The target is ribokinase from Chytridiomycetes.

Target sequence: MSRVLCFGSVNVDDVFMVPHIVLTGETISSSEYKVHPGGKGANQSVALAKAGVDVHHAGRIGKDGVWVSDLMRSHGVKTDLLTVDDKKPSGRAIIQVSTADNDNAIVLLPGTNHAISLDDADRAIASFDRGDWVVLQNEINLDAANRVVEKAAEKGMIVVCNPAPCPSDFVQRFKLNHVDVLVLNASEASSLAAQFDVSHMEKSQDTTELETARHAVKLLLQRLEKLKIAIVTLGGDGAVACVRGTKGQVQTYHSPALPGVHLVDTTGAGDTFVGYFVASLVRSLSDDITRTASELLLDADVIRLALKMGTAAGGMACEREGAMPSIPLWEDVSKRLAHTK

Starting binder, a 93-residue minibinder: SPRRWSAEYEEEVERLEEESDEQQDNLYRKYSGFFSYSSGGSRSSRSRRASRRSGGRMSEEEAQEYWEEADEIQEEYSERLREAIEAEEEAQS

Here is the predicted structure of the unmutated complex.
């Protein structure tokens, strides 16, 4: 079975329930304090592990984040490539949640997520080979991310990028020319497409979310020659994939969202989608030893299954509170889909 | 890599893509009560917000029908694409 390197963030999220978001010069008391495991990298690693693939998480945490890595390992993530920094704190989000208006305010400390050395990056990628996968988000220092992406491409690995968040200068700062699979939400797709062509992002009345998404990702496929698959997640509208074929064609796929979802908490649904989409592709490759990854990425049945697994798992994650705790097991997603048939 | 496809092939593939995209768009619009639209003008954000919060709004039966129709669109496209590829390969031999 091909292995997956998830090169990304680990966070500790501190949540304060407050009567209102604190104002300049004010001191207020919170009514409740909660600490959650977080980081898009950590969530996507756990989703991959719960989907039954061999995943290693690489990155950097502080001593204050070791408990998150222990939790990741309890879900089957291999953390042998995760470096513990003796001095710097883990990435942290300080979150106020207002009981008065349900707004929030967030102070981010990037912490060790922005202290990943090039030596860390080289060590992370060293044991991976052709046919293996790397998955990245955008919560770590980009010099380390670019180092891994460049080396993964040199080795013939499959590079998956979820540019979340997608800043306005991302095209200049990240080596997108090495990416095989791109996964975005609707706002990230619009932001990224606009960095190539501002006029492309003018909205038309009565355009569906499907049409808007397809237009953005076809532009990305046009501008990024190595890109084979671009996916836009649409929340309750499901997900759209555009896939480049070897004969010059581009095929569009849409998977509606999982039916019958009783919404509790949408946190981590996107990370669950990414993990399950990739895991479905990895598992399909393992089930058919006669096909290469390049052939697999062109198979319509394989792509449709991966979209269906991603949207189903993402929907199921919404039925429980939290990000990491809400990620389903592969067996449970499969049972849910068999019931809906 | 050098391009090997004739202008006729490229034009046919573009036509097939456009037809398939239109069929998928029509299918999406057929189920429009379950999906969001992009808008250039402001609408009630409360109405759209409620729609997005529902997650998967289709019944199990409606989702099954959607997937079956989407599969038919994709299979028709794949068959016509295969025919276009075979014609191009024959013309090159």
């Amino acid at each position: 079975m091909s292995r997956v390197l998830c090169f990304g963030s680990v966070n500790v999220d501190d949540v304060f329930m407050v009567p209102h978001i604190v104002l300049t010069g004010e001191t207020i008391s919170s009514s409740e304090y909660k600490v959650h495991p977080g980081g898009k990298g950590a969530n996507q690693s756990v989703a991959l592990a719960k989907a039954g693939v061999d995943v290693h998480h690489a990155g950097r945490i502080g001593k204050d984040g070791v408990w998150v890595s222990d939790l990741m390992r309890s879900h089957g993530v291999k953390t042998d490539l995760l470096t513990v920094d003796d001095k710097k704190p883990s990435g942290r989000a300080i979150i106020q949640v207002s009981t008065a208006d349900n707004d929030n305010a967030i102070v981010l400390l990037p912490g060790t997520n922005h202290a990943i050395s090039l030596d860390d990056a080289d060590r992370a990628i060293a044991s991976f080979d052709r046919g293996d996968w790397v998955v990245l988000q955008n919560e770590i220092n980009l010099d380390a991310a670019n180092r891994v992406v460049e080396k993964a491409a040199e080795k013939g690995m499959i590079v998956v990028c979820n540019p979340a968040p997608c800043p306005s200068d991302f095209v200049q700062r990240f080596k997108l020319n090495h990416v095989d699979v791109l996964v975005l939400n609707a706002s990230e797709a619009s932001s990224l497409a606009a960095q190539f062509d501002v006029s492309h992002m003018e909205k038309s009345q009565d355009t569906t979310e499907l049409e808007t998404a397809r237009h953005a990702v076809k532009l990305l496929l046009q501008r990024l020659e190595k890109l084979k698959i671009a996916i836009v997640t649409l929340g309750g509208d499901g997900a759209v994939a555009c896939v480049r074929g070897t004969k010059g064609q581009v095929q569009t796929y849409h998977s509606p969202a999982l039916p019958g979802v009783h919404l509790v908490d949408t946190t981590g649904a996107g990370d669950t989608f990414v993990g399950y989409f990739v895991a479905s592709l990895v598992r399909s490759l393992s089930d058919d030893i006669t096909r290469t990854a390049s052939e697999l990425l062109l198979d319509a049945d394989v792509i449709r299954l991966a979209l269906k697994m991603g949207t189903a798992a993402g929907g199921m994650a919404c039925e429980r509170e939290g990000a990491m705790p809400s990620i389903p097991l592969w067996e449970d997603v499969s049972k849910r889909l068999a019931h809906t048939k | 890599s050098p391009r090997r496809w004739s202008a006729e092939y490229e034009e046919e593939v573009e036509r097939l893509e456009e037809e398939s995209d239109e069929q998928q768009d029509n299918l999406y619009r057929k189920y429009s009560g379950f999906f969001s639209y992009s808008s250039g003008g402001s609408r009630s954000s409360r109405s759209r917000r409620a729609s997005r919060r529902s997650g998967g709004r289709m019944s199990e039966e409606e989702a099954q029908e959607y997937w079956e129709e989407a599969d038919e669109i994709q299979e028709e496209y794949s068959e016509r694409l295969r025919e276009a590829i075979e014609a191009e390969e024959e013309a090159q031999s």

Every structure and every binding effect described here is computed, not measured, and any of them could be wrong.

## Round 1: Arg29Pro

The first substitution, Arg29Pro, falls on the binder's first helix. The variant is predicted to bind more weakly than the starting design, which therefore remains the working design. In that design, the binder's Arg29 lies against Thr208 of the target and forms a salt bridge with the target's Glu211. With proline in its place, the modelled complex no longer settles into a pose that can be trusted, so there are no new contacts to compare. A likely reason is that proline carries no charge to offer Glu211 and also fits poorly within a helix.

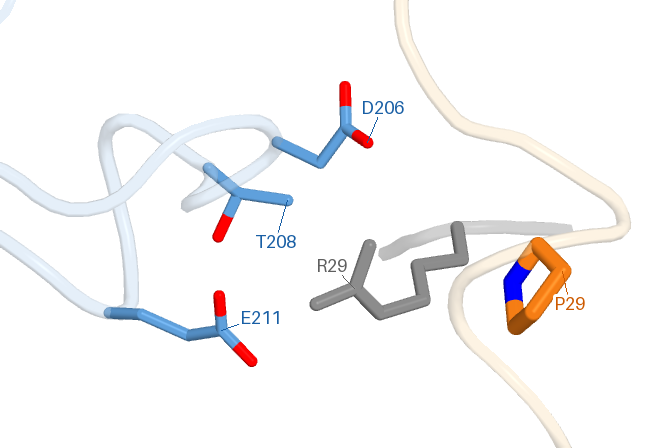
Close-up of Arg29Pro, with the variant laid onto the earlier design's pose: old side chain gray, new one orange, and target residues Asp206, Thr208 and Glu211 blue. Here and below, any dashes link polar atoms that lie close in one sampled model; the text goes by what most predictions agree on, which may be fewer bonds.

## Round 2: Tyr9Phe, Glu60Arg and Tyr66Phe

Three substitutions go in together: Tyr9Phe on the binder's first helix, and Glu60Arg and Tyr66Phe on its third. The combination brings a predicted loss in binding, and the starting design is still the working design. Before the change, the side chain of Tyr9 hydrogen-bonds to the backbone of the target's Lys247 and rests on that residue. Glu60 touches the target's Pro259 and Thr340, while Tyr66 hydrogen-bonds to His254 and lies over His254 and Pro256. The triple variant yields no reliable pose. Both phenylalanines give up a hydroxyl that had a polar partner, which may contribute, but this round cannot divide the loss among the three positions.

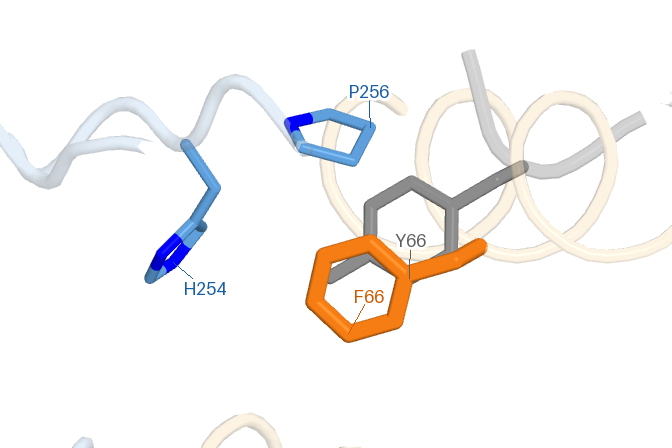
Close-up of Tyr66Phe, with target residues His254 and Pro256.

## Round 3: Ala63Trp

Ala63Trp is a single substitution on the third helix. It is predicted to bind much more tightly, and it becomes the working design. The original Ala63 reaches only Pro259 of the target. Trp63 covers Pro256, Pro259, Lys308, Leu337 and Thr340. The binder also shifts in its modelled pose: its Gln64 now hydrogen-bonds to the backbone of the target's Lys341, and its Trp67 gains contact with Ser255, while Gln74 loses its contact with Tyr253. The large gain probably comes from a broad aromatic side chain filling a mostly nonpolar patch that alanine was too small to cover.

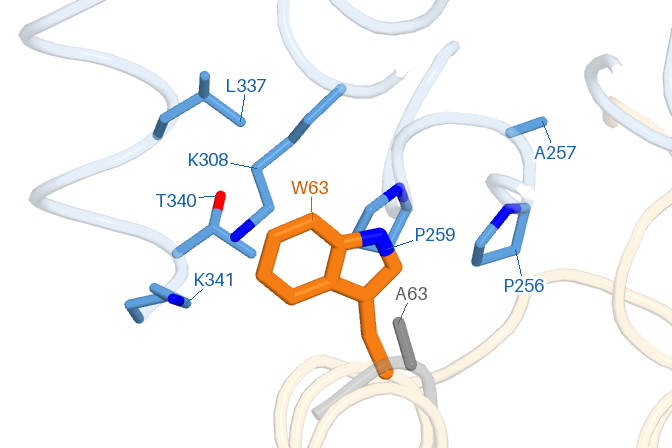
Close-up of Ala63Trp, with target residues Pro256, Ala257, Pro259, Lys308, Leu337, Thr340 and Lys341.

## Round 4: Tyr66Phe

Here Tyr66Phe is tried alone, in the design that carries Trp63. The predicted loss is large, and the working design does not change. Tyr66 sits on the third helix, where it hydrogen-bonds to the target's His254 and lies against His254 and Pro256. The variant has no dependable modelled pose. Since phenylalanine keeps the aromatic ring and lacks only the hydroxyl, the simplest inference is that the hydrogen bond to His254 matters a great deal.

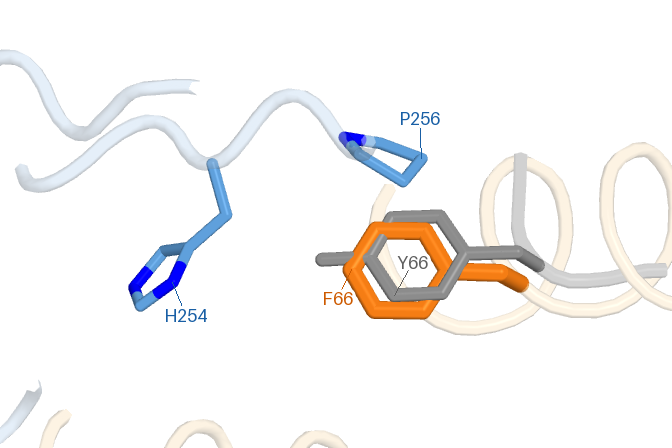
Close-up of Tyr66Phe in the design carrying Trp63, with target residues His254 and Pro256.

## Round 5: Gln64Asn, Trp67Glu and Tyr77His

All three of these substitutions, Gln64Asn, Trp67Glu and Tyr77His, lie on the third helix. Together they are predicted to bind more tightly, and the triple variant is the new working design. Trp67 had been resting on the target's Ser255, Pro256, Arg304 and Lys308. Glu67 touches only Pro256 but forms a salt bridge with Lys308. Asn64 keeps a hydrogen bond to the backbone of Thr340 and loses the contacts Gln64 made with Lys341. His77 stays against Gln251, as Tyr77 did. Elsewhere the pose shifts again: the binder's Gln74 regains Tyr253, and its Ser78 gains a hydrogen bond to Gln251. An acidic side chain beside Lys308 makes chemical sense, though the gain belongs to the set and not demonstrably to Glu67.

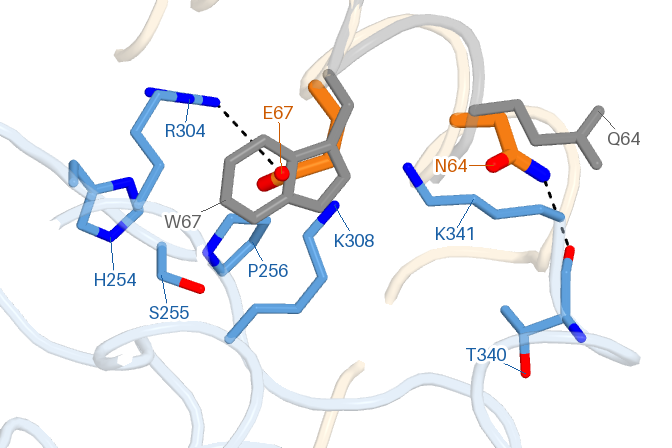
Close-up of Trp67Glu and Gln64Asn, with target residues His254, Ser255, Pro256, Arg304, Lys308, Thr340 and Lys341.

## Round 6: Arg53Asn, Tyr66Leu and Leu81Val

This round combines Arg53Asn in a loop with Tyr66Leu and Leu81Val on the third helix. The variant is predicted to bind far more weakly, so the working design stands. Leu66 still touches the target's Pro256 but loses both the hydrogen bond to His254 and the contact with it. Val81 keeps Gln249 and gives up Gln251, as expected of a shorter side chain. Residue 53 has little to do with the target before or after. The lost polar partner at position 66 is a plausible contributor, in line with the result for Tyr66Phe alone, but the three changes are not separated here.

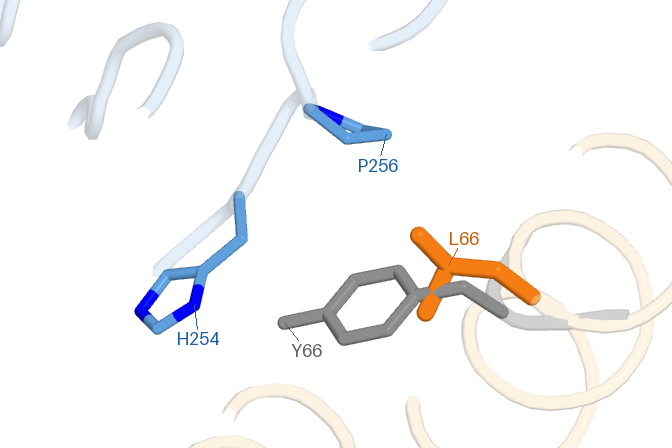
Close-up of Tyr66Leu, with target residues His254 and Pro256.

## Round 7: Asp21Glu, Glu67Lys and Glu89Trp

Asp21Glu is on the first helix; Glu67Lys and Glu89Trp are on the third. Introduced together, they give a large predicted loss, and the working design is kept. All three original residues are acidic and face basic residues of the target: Asp21 pairs with Arg214 and Lys218 and also hydrogen-bonds to Thr252, Glu67 pairs with Lys308, and Glu89 pairs with Lys247. No trustworthy pose emerges for the variant. Lys67 would place a positive charge near the target's Lys308, and Trp89 has no charge for Lys247, so poorer charge matching is a reasonable inference. Asp21Glu keeps its charge, and its own effect is unknown.

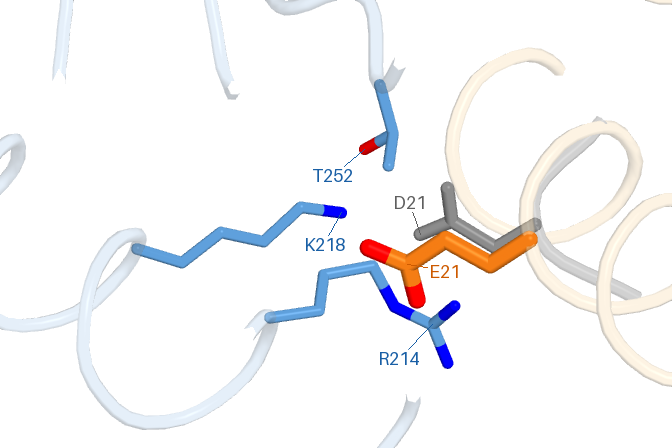
Close-up of Asp21Glu, with the variant laid onto the earlier design's pose and target residues Arg214, Lys218 and Thr252.

## Round 8: Val13Met and Glu17Trp

Two neighbors on the first helix change, Val13Met and Glu17Trp. The pair is predicted to bind far more weakly, and the working design carries on unaltered. The contacts do not explain this. Met13 rests on the target's Gln249 just as Val13 did. Trp17 keeps the contact with Val250 that Glu17 had, then adds Lys218 and a hydrogen bond to Thr252. The binder's Tyr28 even picks up a hydrogen bond to Asp237. More contacts in a model evidently need not mean tighter predicted binding.

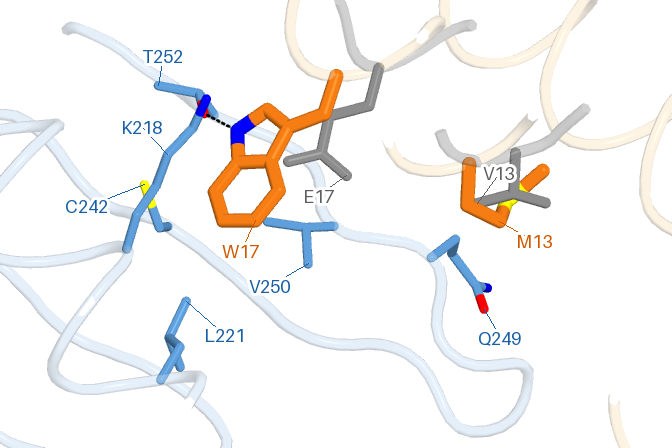
Close-up of Glu17Trp and Val13Met, with target residues Lys218, Leu221, Cys242, Gln249, Val250 and Thr252.

## Round 9: Asp21Pro, Ser36Leu and Glu89Ser

The substitutions are Asp21Pro on the first helix, Ser36Leu in a loop and Glu89Ser on the third helix. Binding is predicted to weaken, and the working design remains in place. Pro21 still touches the target's Arg214, but the salt bridges to Arg214 and Lys218 are gone, as is the hydrogen bond to Thr252. Leu36 trades hydrogen bonds with Asp237 for contact with Leu210 and His254. Ser89 has no lasting contact, where Glu89 had paired with Lys247. The loss of two acidic side chains facing basic ones probably hurts, although the share of each substitution remains open.

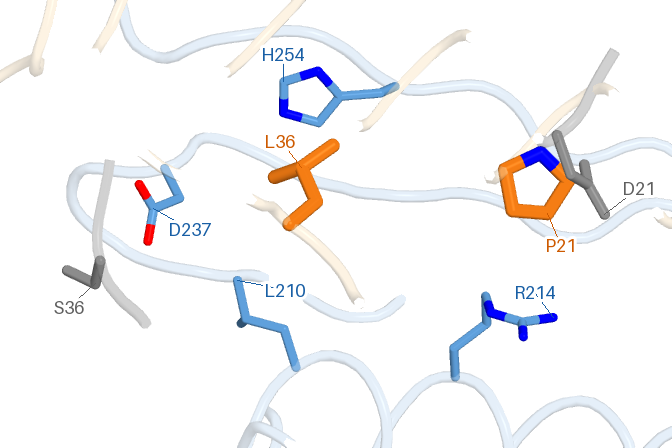
Close-up of Ser36Leu and Asp21Pro, with the old binder laid onto the new pose and target residues Leu210, Arg214, Asp237 and His254.

## Round 10: Val13Leu and Gln74Glu

Val13Leu, on the first helix, is paired with Gln74Glu, on the third. The result is a predicted gain, and this pair enters the working design. Leu13 keeps the target's Gln249 and adds Gly248. Gln74 had hydrogen-bonded to the backbone of Thr252 while resting on Tyr253. Glu74 keeps Tyr253, hydrogen-bonds to the backbone of His254 and forms a salt bridge with Arg304; its own backbone also hydrogen-bonds to Gln251. The new charge pairing with Arg304 is the most obvious candidate for the improvement, but Leu13 may share in it.

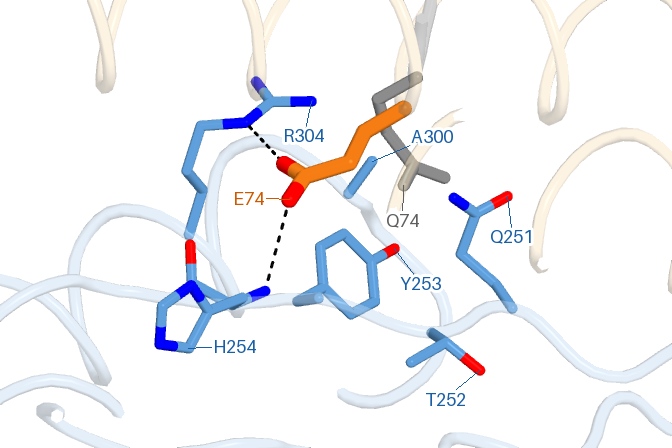
Close-up of Gln74Glu, with target residues Gln251, Thr252, Tyr253, His254, Ala300 and Arg304.

## Round 11: Asp71Ala, Ser78Leu and Leu81Asn

Three more positions on the third helix change: Asp71Ala, Ser78Leu and Leu81Asn. The trio is predicted to bind more tightly and becomes the working design. Asp71 had a salt bridge with the target's Arg304; Ala71 only touches that residue. Leu78 rests firmly on Gln251, which Ser78 had hardly reached, and Asn81 stays against Gln249 as Leu81 did. Losing Asp71's charge may be affordable because the binder's Glu74 already pairs with Arg304. Which of the three substitutions drives the gain cannot be told.

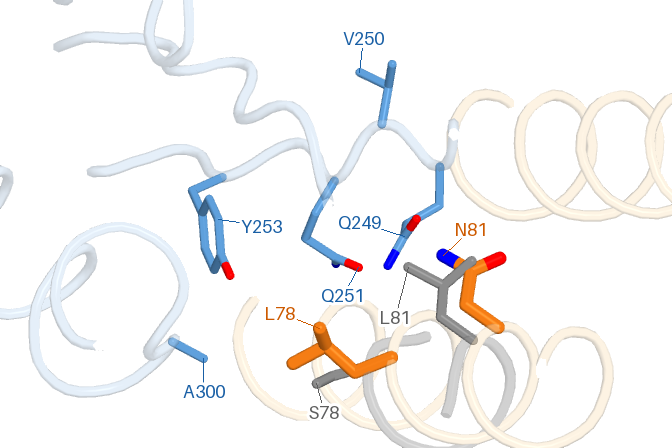
Close-up of Leu81Asn and Ser78Leu, with target residues Gln249, Val250, Gln251, Tyr253 and Ala300.

## Round 12: Trp5Tyr, Glu62Leu and Ala70Ile

This set joins Trp5Tyr, in the loop before the first helix, to Glu62Leu and Ala70Ile on the third helix. Predicted binding is about the same, and the working design is retained. Tyr5 still covers the target's Lys247, as Trp5 did, and gains a hydrogen bond to the backbone of Thr246. Neither residue 62 nor residue 70 engages the target to any extent in either version, which fits the lack of a clear effect.

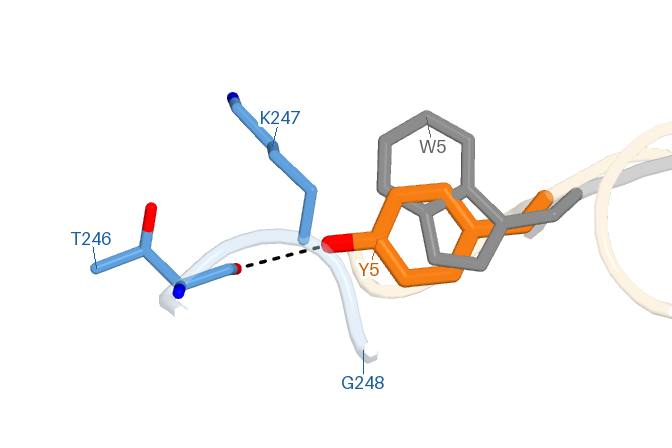
Close-up of Trp5Tyr, with target residues Thr246, Lys247 and Gly248.

## Round 13: Ser36Tyr, Gly56Leu and Asn81Gln

Ser36Tyr and Gly56Leu are loop substitutions, and Asn81Gln is on the third helix. Together they leave predicted binding essentially level, so the working design is not replaced. Tyr36 finds no lasting partner on the target. Leu56 rests on Pro256, and its backbone hydrogen-bonds to Asp237. Gln81 keeps contact with Gln249 and adds a hydrogen bond to the backbone of Val250. These additions bring no clear predicted benefit, and the contacts do not show why.

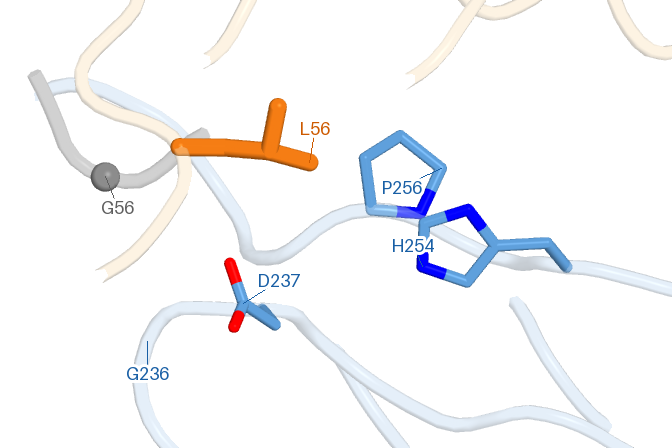
Close-up of Gly56Leu, with the old binder laid onto the new pose and target residues Gly236, Asp237, His254 and Pro256.

## Round 14: Gln24Ser, Tyr37Arg and Glu74Lys

The changes are Gln24Ser on the first helix, Tyr37Arg in a loop and Glu74Lys on the third helix. This variant is predicted to bind more weakly, leaving the working design as it was. Lys74 still rests on the target's Tyr253 and hydrogen-bonds to Gln251 and to the backbone of Thr252, but the salt bridge with Arg304 is lost. Residues 24 and 37 make only faint contact at most. Swapping a negative charge for a positive one near Arg304 is the likeliest problem, though the other two changes are not excluded.

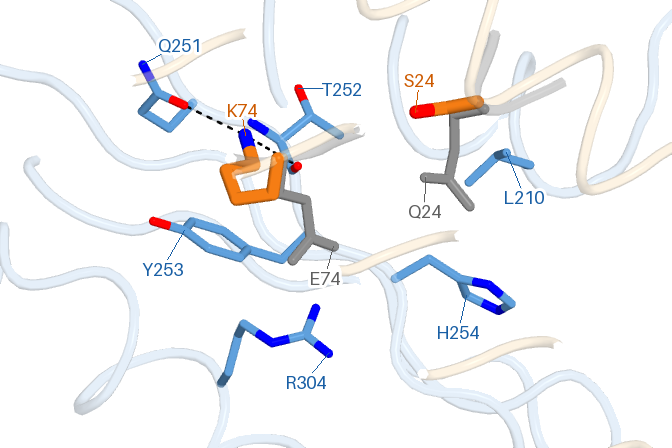
Close-up of Glu74Lys and Gln24Ser, with target residues Leu210, Gln251, Thr252, Tyr253, His254 and Arg304.

## Round 15: Gly56Leu

Gly56Leu now stands alone in its loop. It makes no clear difference to predicted binding, and the working design is unchanged. Gly56 grazes several target residues, among them Gly236 and Pro259; Leu56 only grazes Gly236, Gly260 and Val261. The larger nonpolar side chain finds no firm contact here, consistent with the flat result.

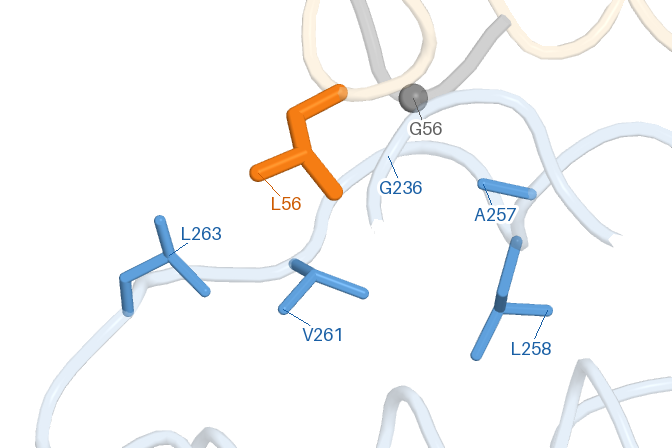
Close-up of Gly56Leu on its own, with target residues Gly236, Ala257, Leu258, Val261 and Leu263.

## Round 16: Trp5Tyr, Ser36Ala and Tyr37Ala

Trp5Tyr returns, this time with two loop substitutions, Ser36Ala and Tyr37Ala. Predicted binding again stays about level, and the working design holds. Tyr5 rests on the target's Lys247 as Trp5 did, so an aromatic ring is present either way. Ala36 has a backbone hydrogen bond to Asp237, which does not depend on its small side chain. Residue 37 makes no steady contact before or after.

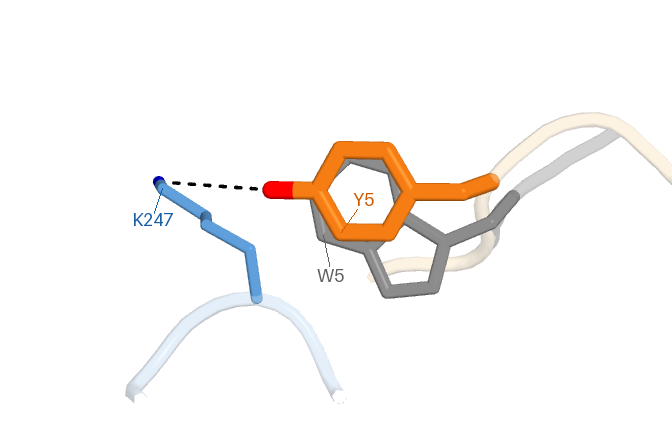
Close-up of Trp5Tyr, with target residue Lys247.

## The best design

The best design overall is the one from round 11. It carries Val13Leu, Ala63Trp, Gln64Asn, Trp67Glu, Asp71Ala, Gln74Glu, Tyr77His, Ser78Leu and Leu81Asn, and is predicted to bind far more tightly than the starting design.

Final binder: SPRRWSAEYEEELERLEEESDEQQDNLYRKYSGFFSYSSGGSRSSRSRRASRRSGGRMSEEEWNEYEEEAAEIEEEHLERNREAIEAEEEAQS

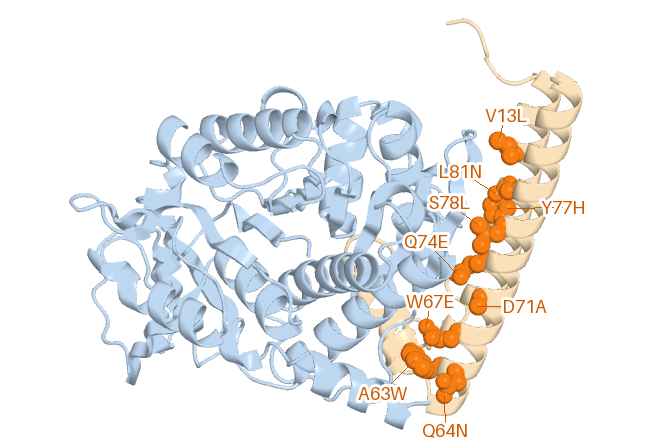
The whole final complex, with the target pale blue, the binder pale orange, and the side chains that differ from the start shown as orange spheres.

## What this target wants from a binder

The predictions favor a third helix that combines one large aromatic side chain, one tyrosine and well-placed acids. The two clearest lessons come from single substitutions. Position 63 wants tryptophan, to cover the target's patch around Pro256, Pro259, Leu337 and Thr340. Position 66 wants tyrosine, with its hydroxyl: phenylalanine alone is predicted to cost a great deal, and leucine appears in another strongly weakened variant.

Charge is the next theme. The target presents Arg214, Lys218, Lys247, Arg304 and Lys308, and the binder meets them with Asp21, Glu17, Glu89, Glu74 and Glu67. Glutamate at 67 and 74 arrived in improved combinations, and lysine at either position appeared in weakened ones. Keeping acids at 21 and 89 is also favored, though those positions were never tested alone. The reverse holds at position 29, where arginine faces the target's Glu211 and proline is predicted to weaken binding.

Other positions are more forgiving. Position 5 accepts tryptophan or tyrosine against Lys247, and leucine at position 56 neither helps nor hurts. Leucine at 13 and 78 and asparagine at 81 belong to improved combinations, so their individual worth is uncertain.

What the predictions advise against is removing the tyrosine hydroxyl at 66, placing positive charge near Arg304 or Lys308, and putting proline into the first helix. They also caution against judging a substitution by added contacts alone, as the Val13Met and Glu17Trp pair shows.